A nanobody against a bacterial P-II family nitrogen regulator

The target is a bacterial P-II family protein, one of the small signalling proteins that regulate nitrogen metabolism. The site is a mostly helical surface with an adjoining loop, and the binder is a 116-residue nanobody. All structures and binding effects described here are computed, not measured.

Target sequence: MKEIRAYVQPFVLGRLVQSLMEIPGFPGMSVLDCDGFGRVLVDSGQSFDPFISKKRIEIIVEDDMVDQVVGIIVSRAHTGRPGDGRIFLFDVLESISIRTGERHSGG

Starting binder sequence: EVQLVESGGGQVETGGSLRLSCQASGSWSSVDGVAWFRQRPGKEREFVATIHREIDFTTYGSSVKGRFTISRDNAKSTVYLQMNSLKPEDTAVYYCYALLEEGTSWGQGTQVTVSS

The two are predicted to dock like this:
């Protein structure tokens, strides 16, 4: 079980969500507004605000769905310009239902 | 509107190879990416592979990684699936799937049968 964490430009979010929701068995996602700050996010000589708006997407999936989801994120979020964002993959050690206390091992 | 036509399906023995093609009619430039899915008897459709239209980025389902290779020829508006070391478990209807600027498109499918 993995967490897919992606930082994408806000304008691609709509079409990305539409494509992800069409995947059979897609578990859903969380979306957060965030402002990023980094070396590649600051345009020299013209920028007065170094923060760049992104959407942070969090998706928890079984290992066998990871590559399908990553493929869709890249296909939908790619523009070829700086600032397209990045995907991180994390191992999930355990999932715990708040309602029931049931535990599911990530590995 | 983009329409997808799969070809190259057929019967092959275990250990054999097949090459599937997915040709798009309509505007190739409106395609963001192409994927292959398959539906095995009695199962739901499962992911096989994706390819981005412009960059060299591909992903593969775990059951086919190392045996299948997805590729494209943008001049022909075509995506290929090279399937090597075929197993009876690869028997399925294979579907081409396109992510478009607006919406998605599915092909009609091509049957692949791998005999033991």
């Amino acid at each position: 079980m993995k967490e897919i964490r992606a930082y994408v430009q806000p304008f691609v979010l709509g079409r990305l969500v539409q494509s992800l929701m069409e995947i059979p068995g897609f578990p859903g996602m969380s979306v957060l507004d965030c402002d990023g700050f980094g070396r590649v996010l600051v345009d020299s000589g013209q920028s007065f605000d170094p923060f760049i708006s992104k959407k942070r997407i969090e998706i928890i999936v079984e290992d066998d769905m990871v590559d399908q989801v990553v493929g869709i994120i890249v296909s939908r979020a790619h523009t070829g310009r700086p600032g397209d964002g990045r995907i991180f993959l994390f191992d999930v050690l355990e999932s715990i239902s708040i309602r029931t206390g049931e535990r599911h091992s990530g590995g | 509107e983009v329409q997808l036509v799969e070809s190259g399906g057929g019967q092959v023995e275990t250990g054999g190879s097949l090459r599937l093609s997915c040709q798009a009619s309509g505007s190739w430039s409106s395609v963001d990416g192409v994927a292959w899915f398959r539906q095995r008897p009695g199962k739901e459709r499962e992911f096989v592979a994706t390819i981005h239209r412009e960059i060299d980025f591909t992903t593969y389902g775990s059951s086919v990684k190392g045996r299948f290779t997805i590729s494209r020829d943008n001049a022909k508006s075509t995506v290929y699936l090279q399937m090597n070391s075929l197993k009876p478990e690869d028997t399925a209807v294979y579907y081409c799937y396109a992510l478009l600027e607006e919406g998605t498109s599915w092909g009609q499918g091509t049957q692949v049968t791998v005999s033991s």

Numbering is sequential along each chain and follows no antibody scheme. In the starting model, the binder's framework and CDR2 cover the target from Asp67 to His78, while CDR1 and CDR3 meet it around Ile72, Ser75 and Arg76. Each variant is made from, and compared with, the current lead, initially the starting design.

Variant 1. The edit is leucine 99 to isoleucine in CDR3, where Leu99 rests against the target's Ile72 and Arg76. In complex with the target, this is predicted to be a strongly affinity-reducing change, and it is dropped. The binder no longer finds a reliable placement. Both side chains are hydrophobic and equal in size, so shape is the likely issue: isoleucine branches closer to the backbone.

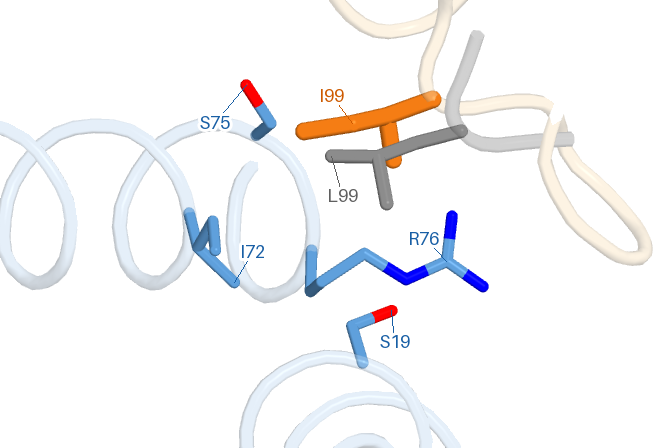
Leucine 99 to isoleucine beside Ser19, Ile72, Ser75 and Arg76, with the old side chain gray, the new one orange and target residues blue. Dashes in these pictures mark polar contacts in a single prediction; the text counts only contacts that most of the models share.

Variant 2. The edits are glycine 33 to arginine in CDR1, and histidine 52 to valine and threonine 59 to arginine in CDR2. On the target, Gly33 grazes Ser75, His52 lies against Val74 and His78, and Thr59 contacts Asp67 and hydrogen-bonds to its backbone. The variant is predicted to bind far less strongly than the current lead and is dropped. Its placement is uncertain. Either long arginine could crowd the interface, but no edit is isolated.

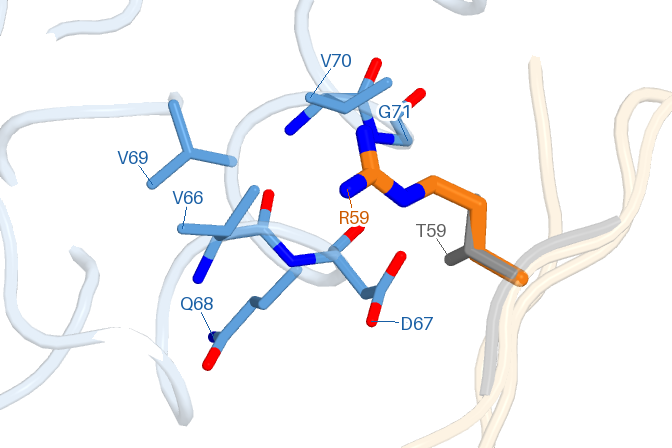
Threonine 59 to arginine, overlaid on the earlier pose, near the target's Asp67, Gln68 and Val70.

Variant 3. The edits are glycine 103 to histidine and threonine 104 to aspartate in CDR3. Gly103 makes a backbone hydrogen bond to the target's Arg76, and Thr104 brushes its Glu22 and Arg76. The predicted outcome for engagement is a large loss, so neither edit stays. No dependable complex emerges. Histidine may restrict a loop that needs glycine's flexibility, or aspartate may repel the target's Glu22.

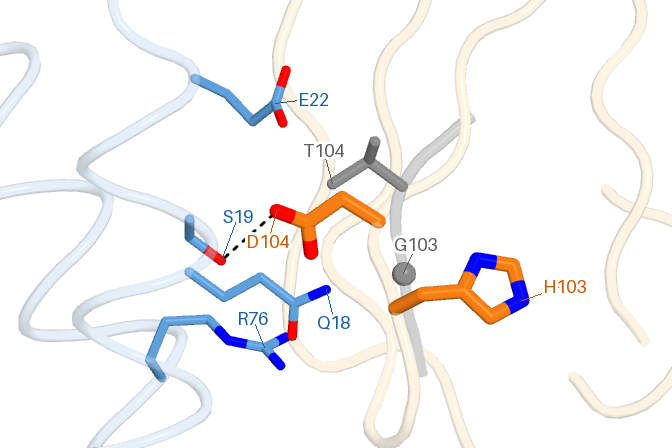
Glycine 103 to histidine and threonine 104 to aspartate near the target's Glu22 and Arg76.

Variant 4. The edit is aspartate 32 to threonine in CDR1. Asp32 sits against the target's Ser75 and forms a salt bridge with its Arg76. In the model, the edit appears to compromise binding and is not kept. Thr32 only skims those residues, and losing the charge pair probably explains the decline.

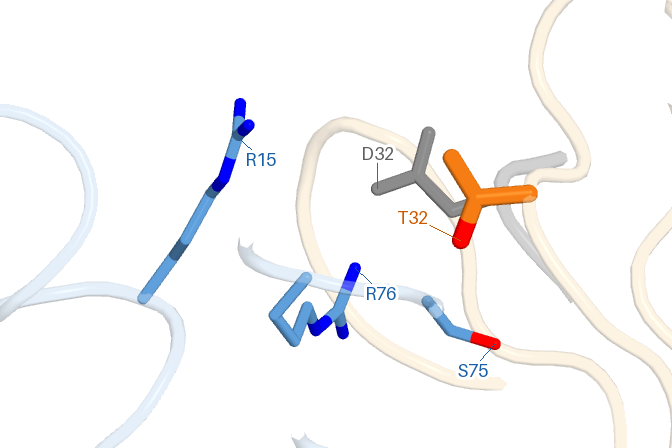
Aspartate 32 to threonine beside the target's Arg15, Ser75 and Arg76.

Variant 5. The edits are histidine 52 to valine, tyrosine 97 to tryptophan and threonine 104 to serine. His52 contacts the target's Val74 and His78, while in CDR3 Tyr97 has only a glancing contact with its Glu22, and Thr104 with Glu22 and Arg76. With these edits, predicted binding improves, and the variant becomes the current lead. Val52 lies against the target's Val74 and Ser75, Trp97 reaches its Ile72, and Ser104 hydrogen-bonds to its Glu22. The binder's unchanged Thr50 also meets target Gly71. Closer hydrophobic packing and the new hydrogen bond may both help, though the credit cannot be divided.

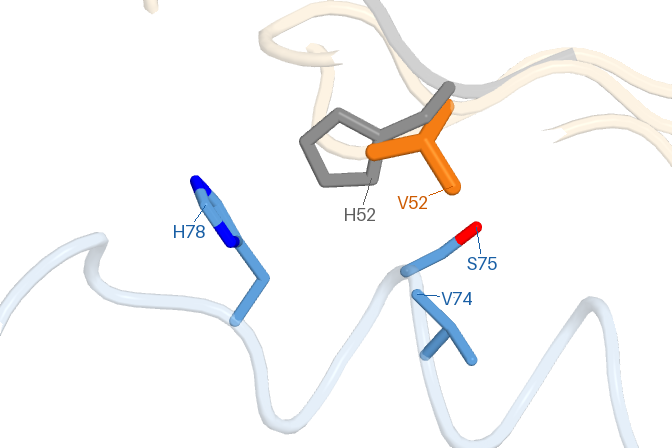
Histidine 52 to valine beside the target's Val74, Ser75 and His78.

Variant 6. The edits are valine 34 to isoleucine in CDR1 and leucine 100 to serine in CDR3. Val34 has no consistent target contact, and Leu100 hydrogen-bonds through its backbone to the target's Arg76. The pair is predicted to be affinity-enhancing and gives the new current lead. Ile34 also lacks a consistent contact, Ser100 keeps the backbone bond, and the binder's Gly103 loses its own bond to Arg76. These contacts do not explain the gain.

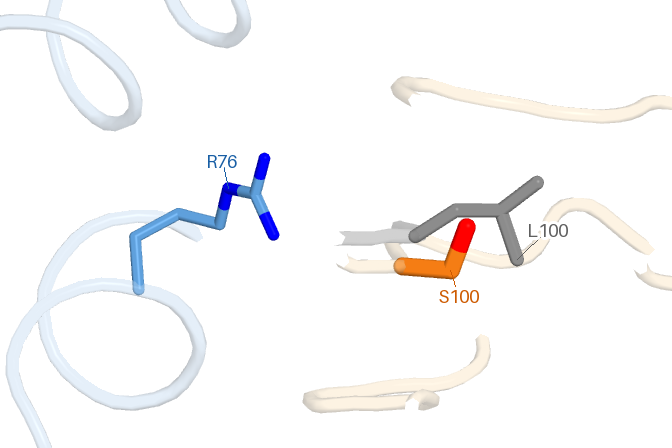
Leucine 100 to serine beside the target's Arg76.

Variant 7. The edits are threonine 59 to tryptophan and serine 100 to tryptophan. Thr59 contacts the target's Asp67 and bonds to its backbone, while Ser100 has the backbone bond to its Arg76. The variant seems, by prediction, to bind much more weakly than the current lead and is dropped. It cannot be placed with confidence. Bulk at either position may be responsible, and position 59 also received a large residue in variant 2.

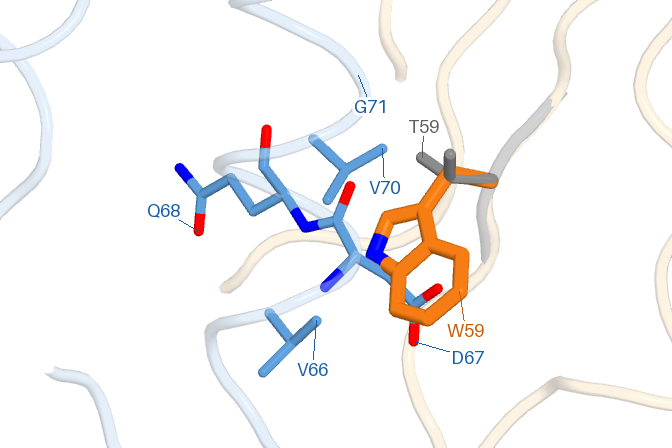
Threonine 59 to tryptophan, overlaid on the earlier pose, near the target's Asp67, Gln68 and Val70.

Variant 8. The edits are aspartate 32 to glutamate, phenylalanine 57 to leucine and leucine 99 to isoleucine. On the target, Asp32 engages Ser75 and Arg76, Phe57 of CDR2 covers Val70 and Val74, and Leu99 contacts Ile72 and Arg76. The computed outcome is a large loss of engagement, and none is kept. The binding geometry is unresolved. Ile99 was damaging alone in variant 1 and may be enough to explain this.

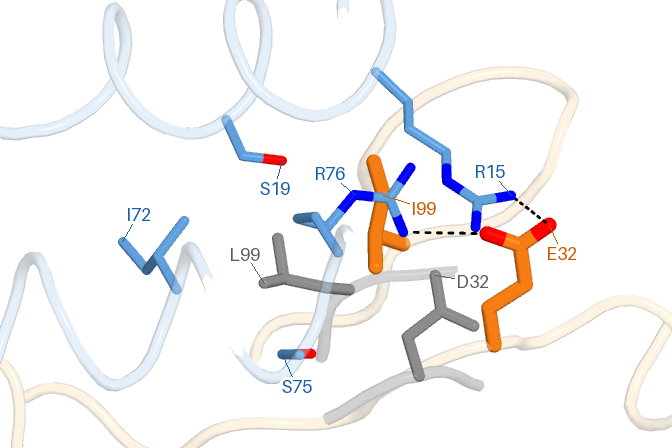
Aspartate 32 to glutamate and leucine 99 to isoleucine near the target's Arg15, Ile72, Ser75 and Arg76.

Variant 9. The edits are aspartate 32 to arginine and serine 104 to glycine. Asp32 pairs with the target's Arg76 and touches its Ser75, and Ser104 hydrogen-bonds to its Glu22. In the prediction, the edits appear to compromise binding severely and are discarded. No reliable pose results. Arginine would put a positive charge beside the target's arginines, and glycine removes the hydroxyl, so both plausibly contribute.

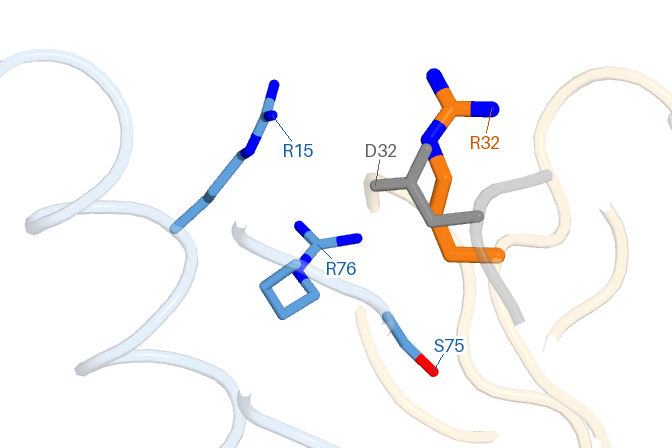
Aspartate 32 to arginine beside the target's Arg15, Ser75 and Arg76.

Variant 10. The edits are phenylalanine 57 to methionine, leucine 99 to glutamine and glutamate 101 to glutamine. Phe57 covers the target's Val70 and Val74, Leu99 meets its Ile72 and Arg76, and Glu101 of CDR3 grazes Arg76. If these edits were made, binding is predicted to be badly compromised, so the current lead stands. The model settles on no clear arrangement. Losing the aromatic ring or putting a polar amide against the target's Ile72 could each be costly.

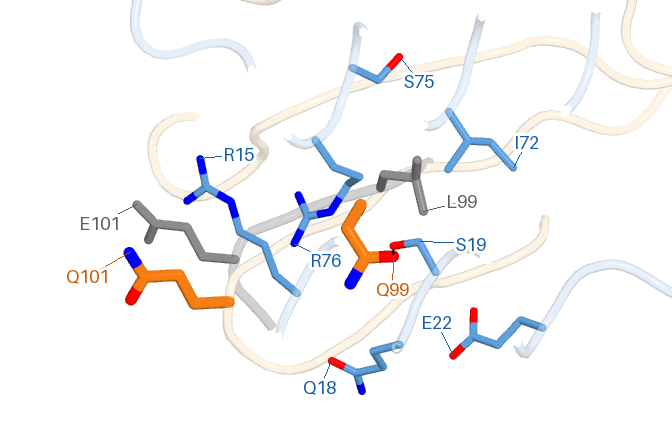
Leucine 99 to glutamine and glutamate 101 to glutamine near the target's Ser19, Ile72 and Arg76.

Variant 11. The edits are aspartate 32 to glutamate, valine 52 to histidine and serine 100 to leucine, the last two restoring starting residues. On the target, Asp32 engages Ser75 and Arg76, Val52 contacts Val74 and Ser75, and Ser100 bonds to Arg76. The combination is modelled as strongly affinity-reducing and is dropped. Glu32 forms salt bridges with the target's Arg15 and Arg76, His52 returns to its Val74 and His78, Leu100 keeps the backbone bond, and Glu101 gains one to Arg15. However, the binder loses Thr50's contact with Gly71, Lys65's salt bridge with Asp67 and Ser104's bond to Glu22. Such scattered losses suggest a shift of the whole binder that the added charge pairing does not offset.

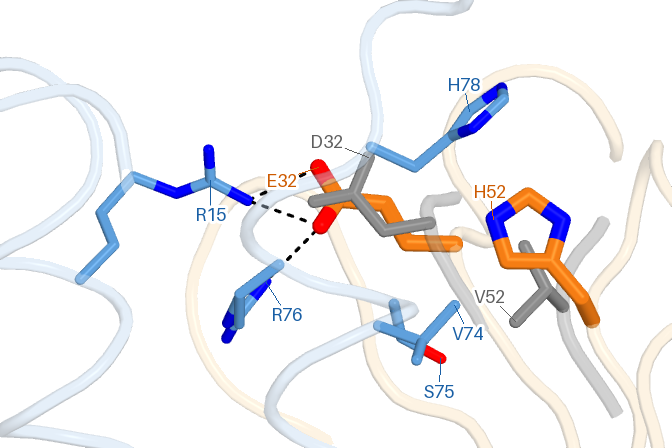
Aspartate 32 to glutamate and valine 52 to histidine near the target's Arg15, Val74, Arg76 and His78.

Variant 12. The edit is leucine 99 to methionine, where Leu99 contacts the target's Ile72 and Arg76. The variant is predicted to bind more strongly than the current lead and replaces it. Met99 keeps both contacts and extends to the target's Ser19 and Ser75, while the binder's Asp32 gains a salt bridge with its Arg15. A longer, flexible, unbranched side chain probably fills the space between the helices better.

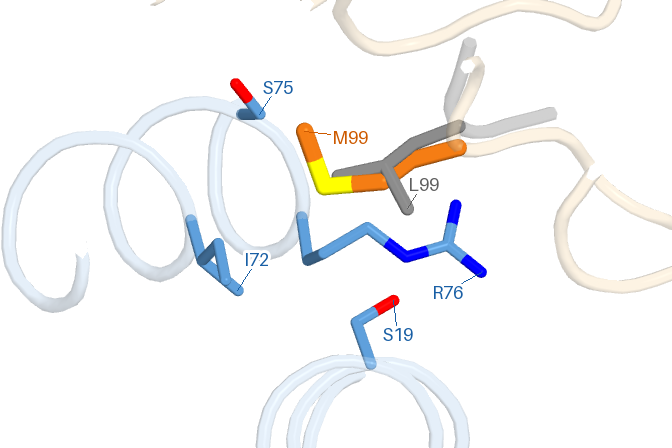
Leucine 99 to methionine among the target's Ser19, Ile72, Ser75 and Arg76.

Variant 13. The edits are valine 52 to aspartate, glutamate 54 to aspartate and methionine 99 to histidine. On the target, Val52 contacts Val74 and Ser75, Glu54 of CDR2 rests on and hydrogen-bonds to His78, and Met99 spans Ser19, Ile72, Ser75 and Arg76. The predicted outcome is a large loss, and the variant is dropped. Its pose is unreliable. A charge against the target's Val74, shorter reach toward its His78 and a rigid polar ring at binder position 99 are all possible causes.

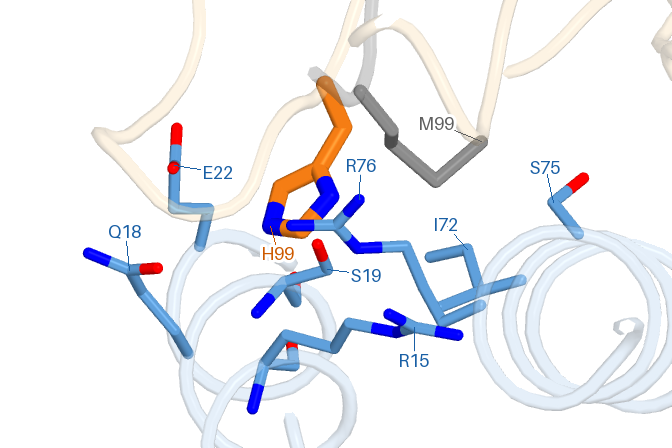
Methionine 99 to histidine, overlaid on the earlier pose, near the target's Ser19, Ile72, Ser75 and Arg76.

Variant 14. The edits are threonine 50 to tryptophan and glutamate 54 to leucine in CDR2. Thr50 lies against the target's Gly71, and Glu54 contacts and hydrogen-bonds to its His78. As computed, the pair appears to weaken binding and is not kept. Trp50 contacts the target's Gly71 and Ile72 and hydrogen-bonds to Ser75 and the Gly71 backbone, while Leu54 touches His78 without the bond. The binder also loses Asp32's bridge to Arg15, Ile55's contact with His78 and Trp97's with Glu22. The large ring may gain its contacts by displacing others, though the lost Glu54 bond could matter too.

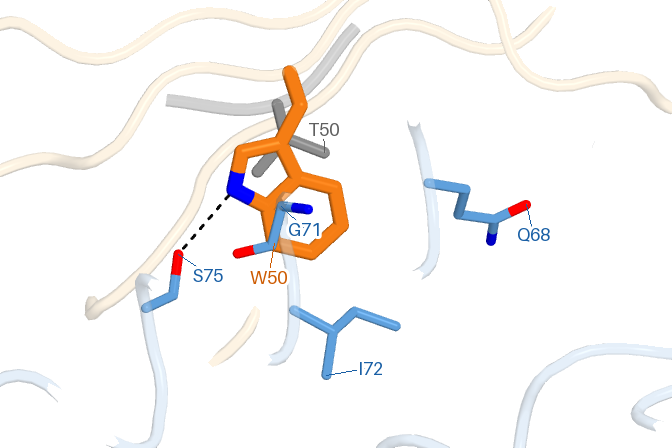
Threonine 50 to tryptophan beside the target's Gln68, Gly71, Ile72 and Ser75.

Variant 15. The edit is methionine 99 to tryptophan, where Met99 touches the target's Ser19, Ile72, Ser75 and Arg76. With this edit, modelled binding would be severely compromised, so methionine stays. The binder has no well-defined placement. A space that suits leucine and methionine is probably too narrow for a rigid double ring.

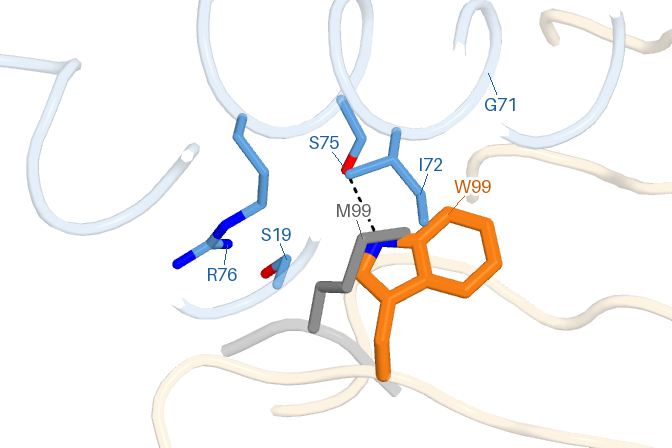
Methionine 99 to tryptophan among the target's Ser19, Ile72, Ser75 and Arg76.

Variant 16. The edit is phenylalanine 57 to glutamine, where Phe57 covers the target's Val70 and Val74. This is predicted to be a strongly affinity-reducing change and is discarded. No trustworthy complex is obtained. A polar amide is likely a poor substitute for a flat hydrophobic ring over these valines.

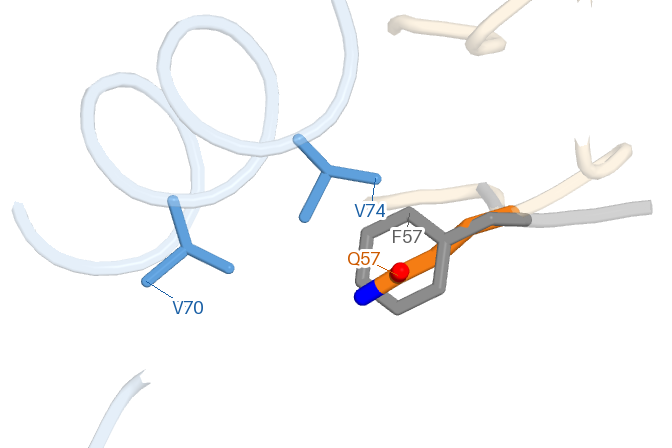
Phenylalanine 57 to glutamine, overlaid on the earlier pose, beside the target's Val70 and Val74.

Variant 17. The edits are isoleucine 51 to glutamate and valine 52 to threonine in CDR2. Ile51 grazes the target's Ser75, and Val52 contacts its Val74 and Ser75. The variant is expected to bind less strongly than the current lead and is dropped. Glu51 makes a backbone hydrogen bond to the target's Ser75, and Thr52 bonds to that serine while contacting it, Val74 and His78. The binder's Glu54, however, loses its hold on His78. The added polarity may rearrange CDR2 at a greater cost than the new bonds repay.

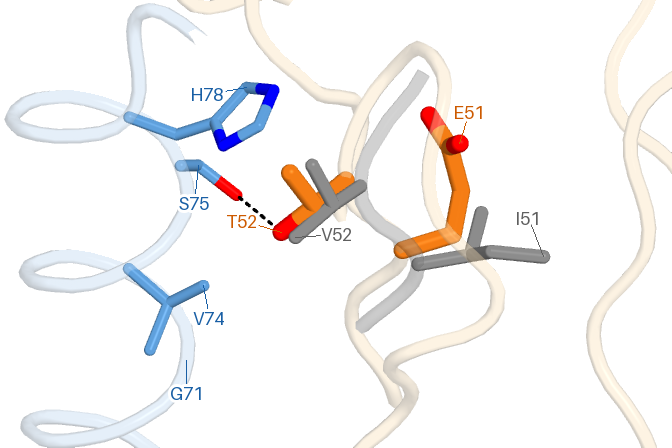
Isoleucine 51 to glutamate and valine 52 to threonine near the target's Val74, Ser75 and His78.

Variant 18. The edits are aspartate 32 to threonine, valine 52 to isoleucine and phenylalanine 57 to leucine. On the target, Asp32 bridges Arg15 and Arg76 and touches Ser75, Val52 contacts Val74 and Ser75, and Phe57 covers Val70 and Val74. The computed outcome for engagement is a large loss, and none is kept. The placement is again uncertain. Thr32 alone cost less in variant 4, on an earlier design, so the edits around the target's Val74 may add to the damage.

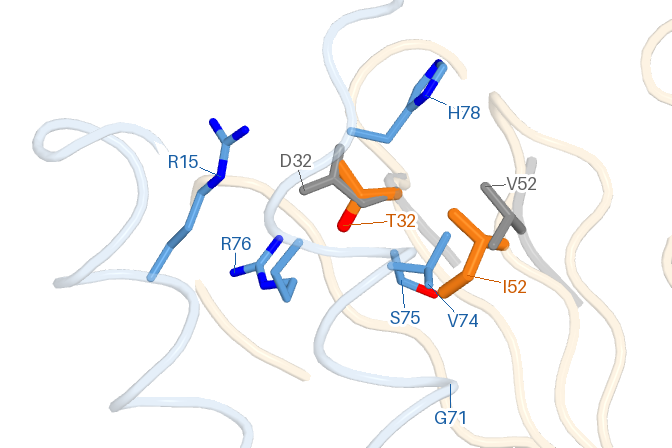
Aspartate 32 to threonine and valine 52 to isoleucine, overlaid on the earlier pose, near the target's Arg15, Val74, Ser75 and Arg76.

The best design overall is variant 12, which has a confidently modelled interface and is predicted to bind far better than the start. It carries valine 34 to isoleucine, histidine 52 to valine, tyrosine 97 to tryptophan, leucine 99 to methionine, leucine 100 to serine and threonine 104 to serine.

Final binder sequence: EVQLVESGGGQVETGGSLRLSCQASGSWSSVDGIAWFRQRPGKEREFVATIVREIDFTTYGSSVKGRFTISRDNAKSTVYLQMNSLKPEDTAVYYCWAMSEEGSSWGQGTQVTVSS

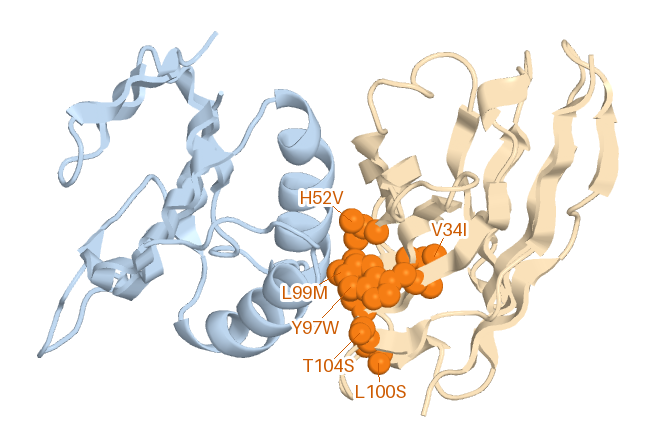
The final complex, with the target pale blue, the binder pale orange and side chains that differ from the start as orange spheres.

The predictions favor a closely fitted hydrophobic center with polar contacts around it. Single edits give the firmest guidance: flexible methionine at binder position 99 against the target's Ile72 and its neighbors, phenylalanine at 57 over its Val70 and Val74, and aspartate at 32 facing its Arg15 and Arg76. Grouped edits more tentatively support the binder's Val52 against Val74, Trp97 against Ile72 and Ser104 bonding to Glu22, along with keeping Glu54 at His78 and small threonines at 50 and 59. The binder's Phe37, Phe47 and Lys65 contact the target's Asp67 and Gln68 end of the site but are never edited.

The predictions disfavor isoleucine or tryptophan at binder position 99, a polar replacement for Phe57 and loss of the negative charge at 32. They also warn against judging an edit by its new contacts alone, since variants that add hydrogen bonds or salt bridges while loosening the rest of the interface are predicted to bind less well.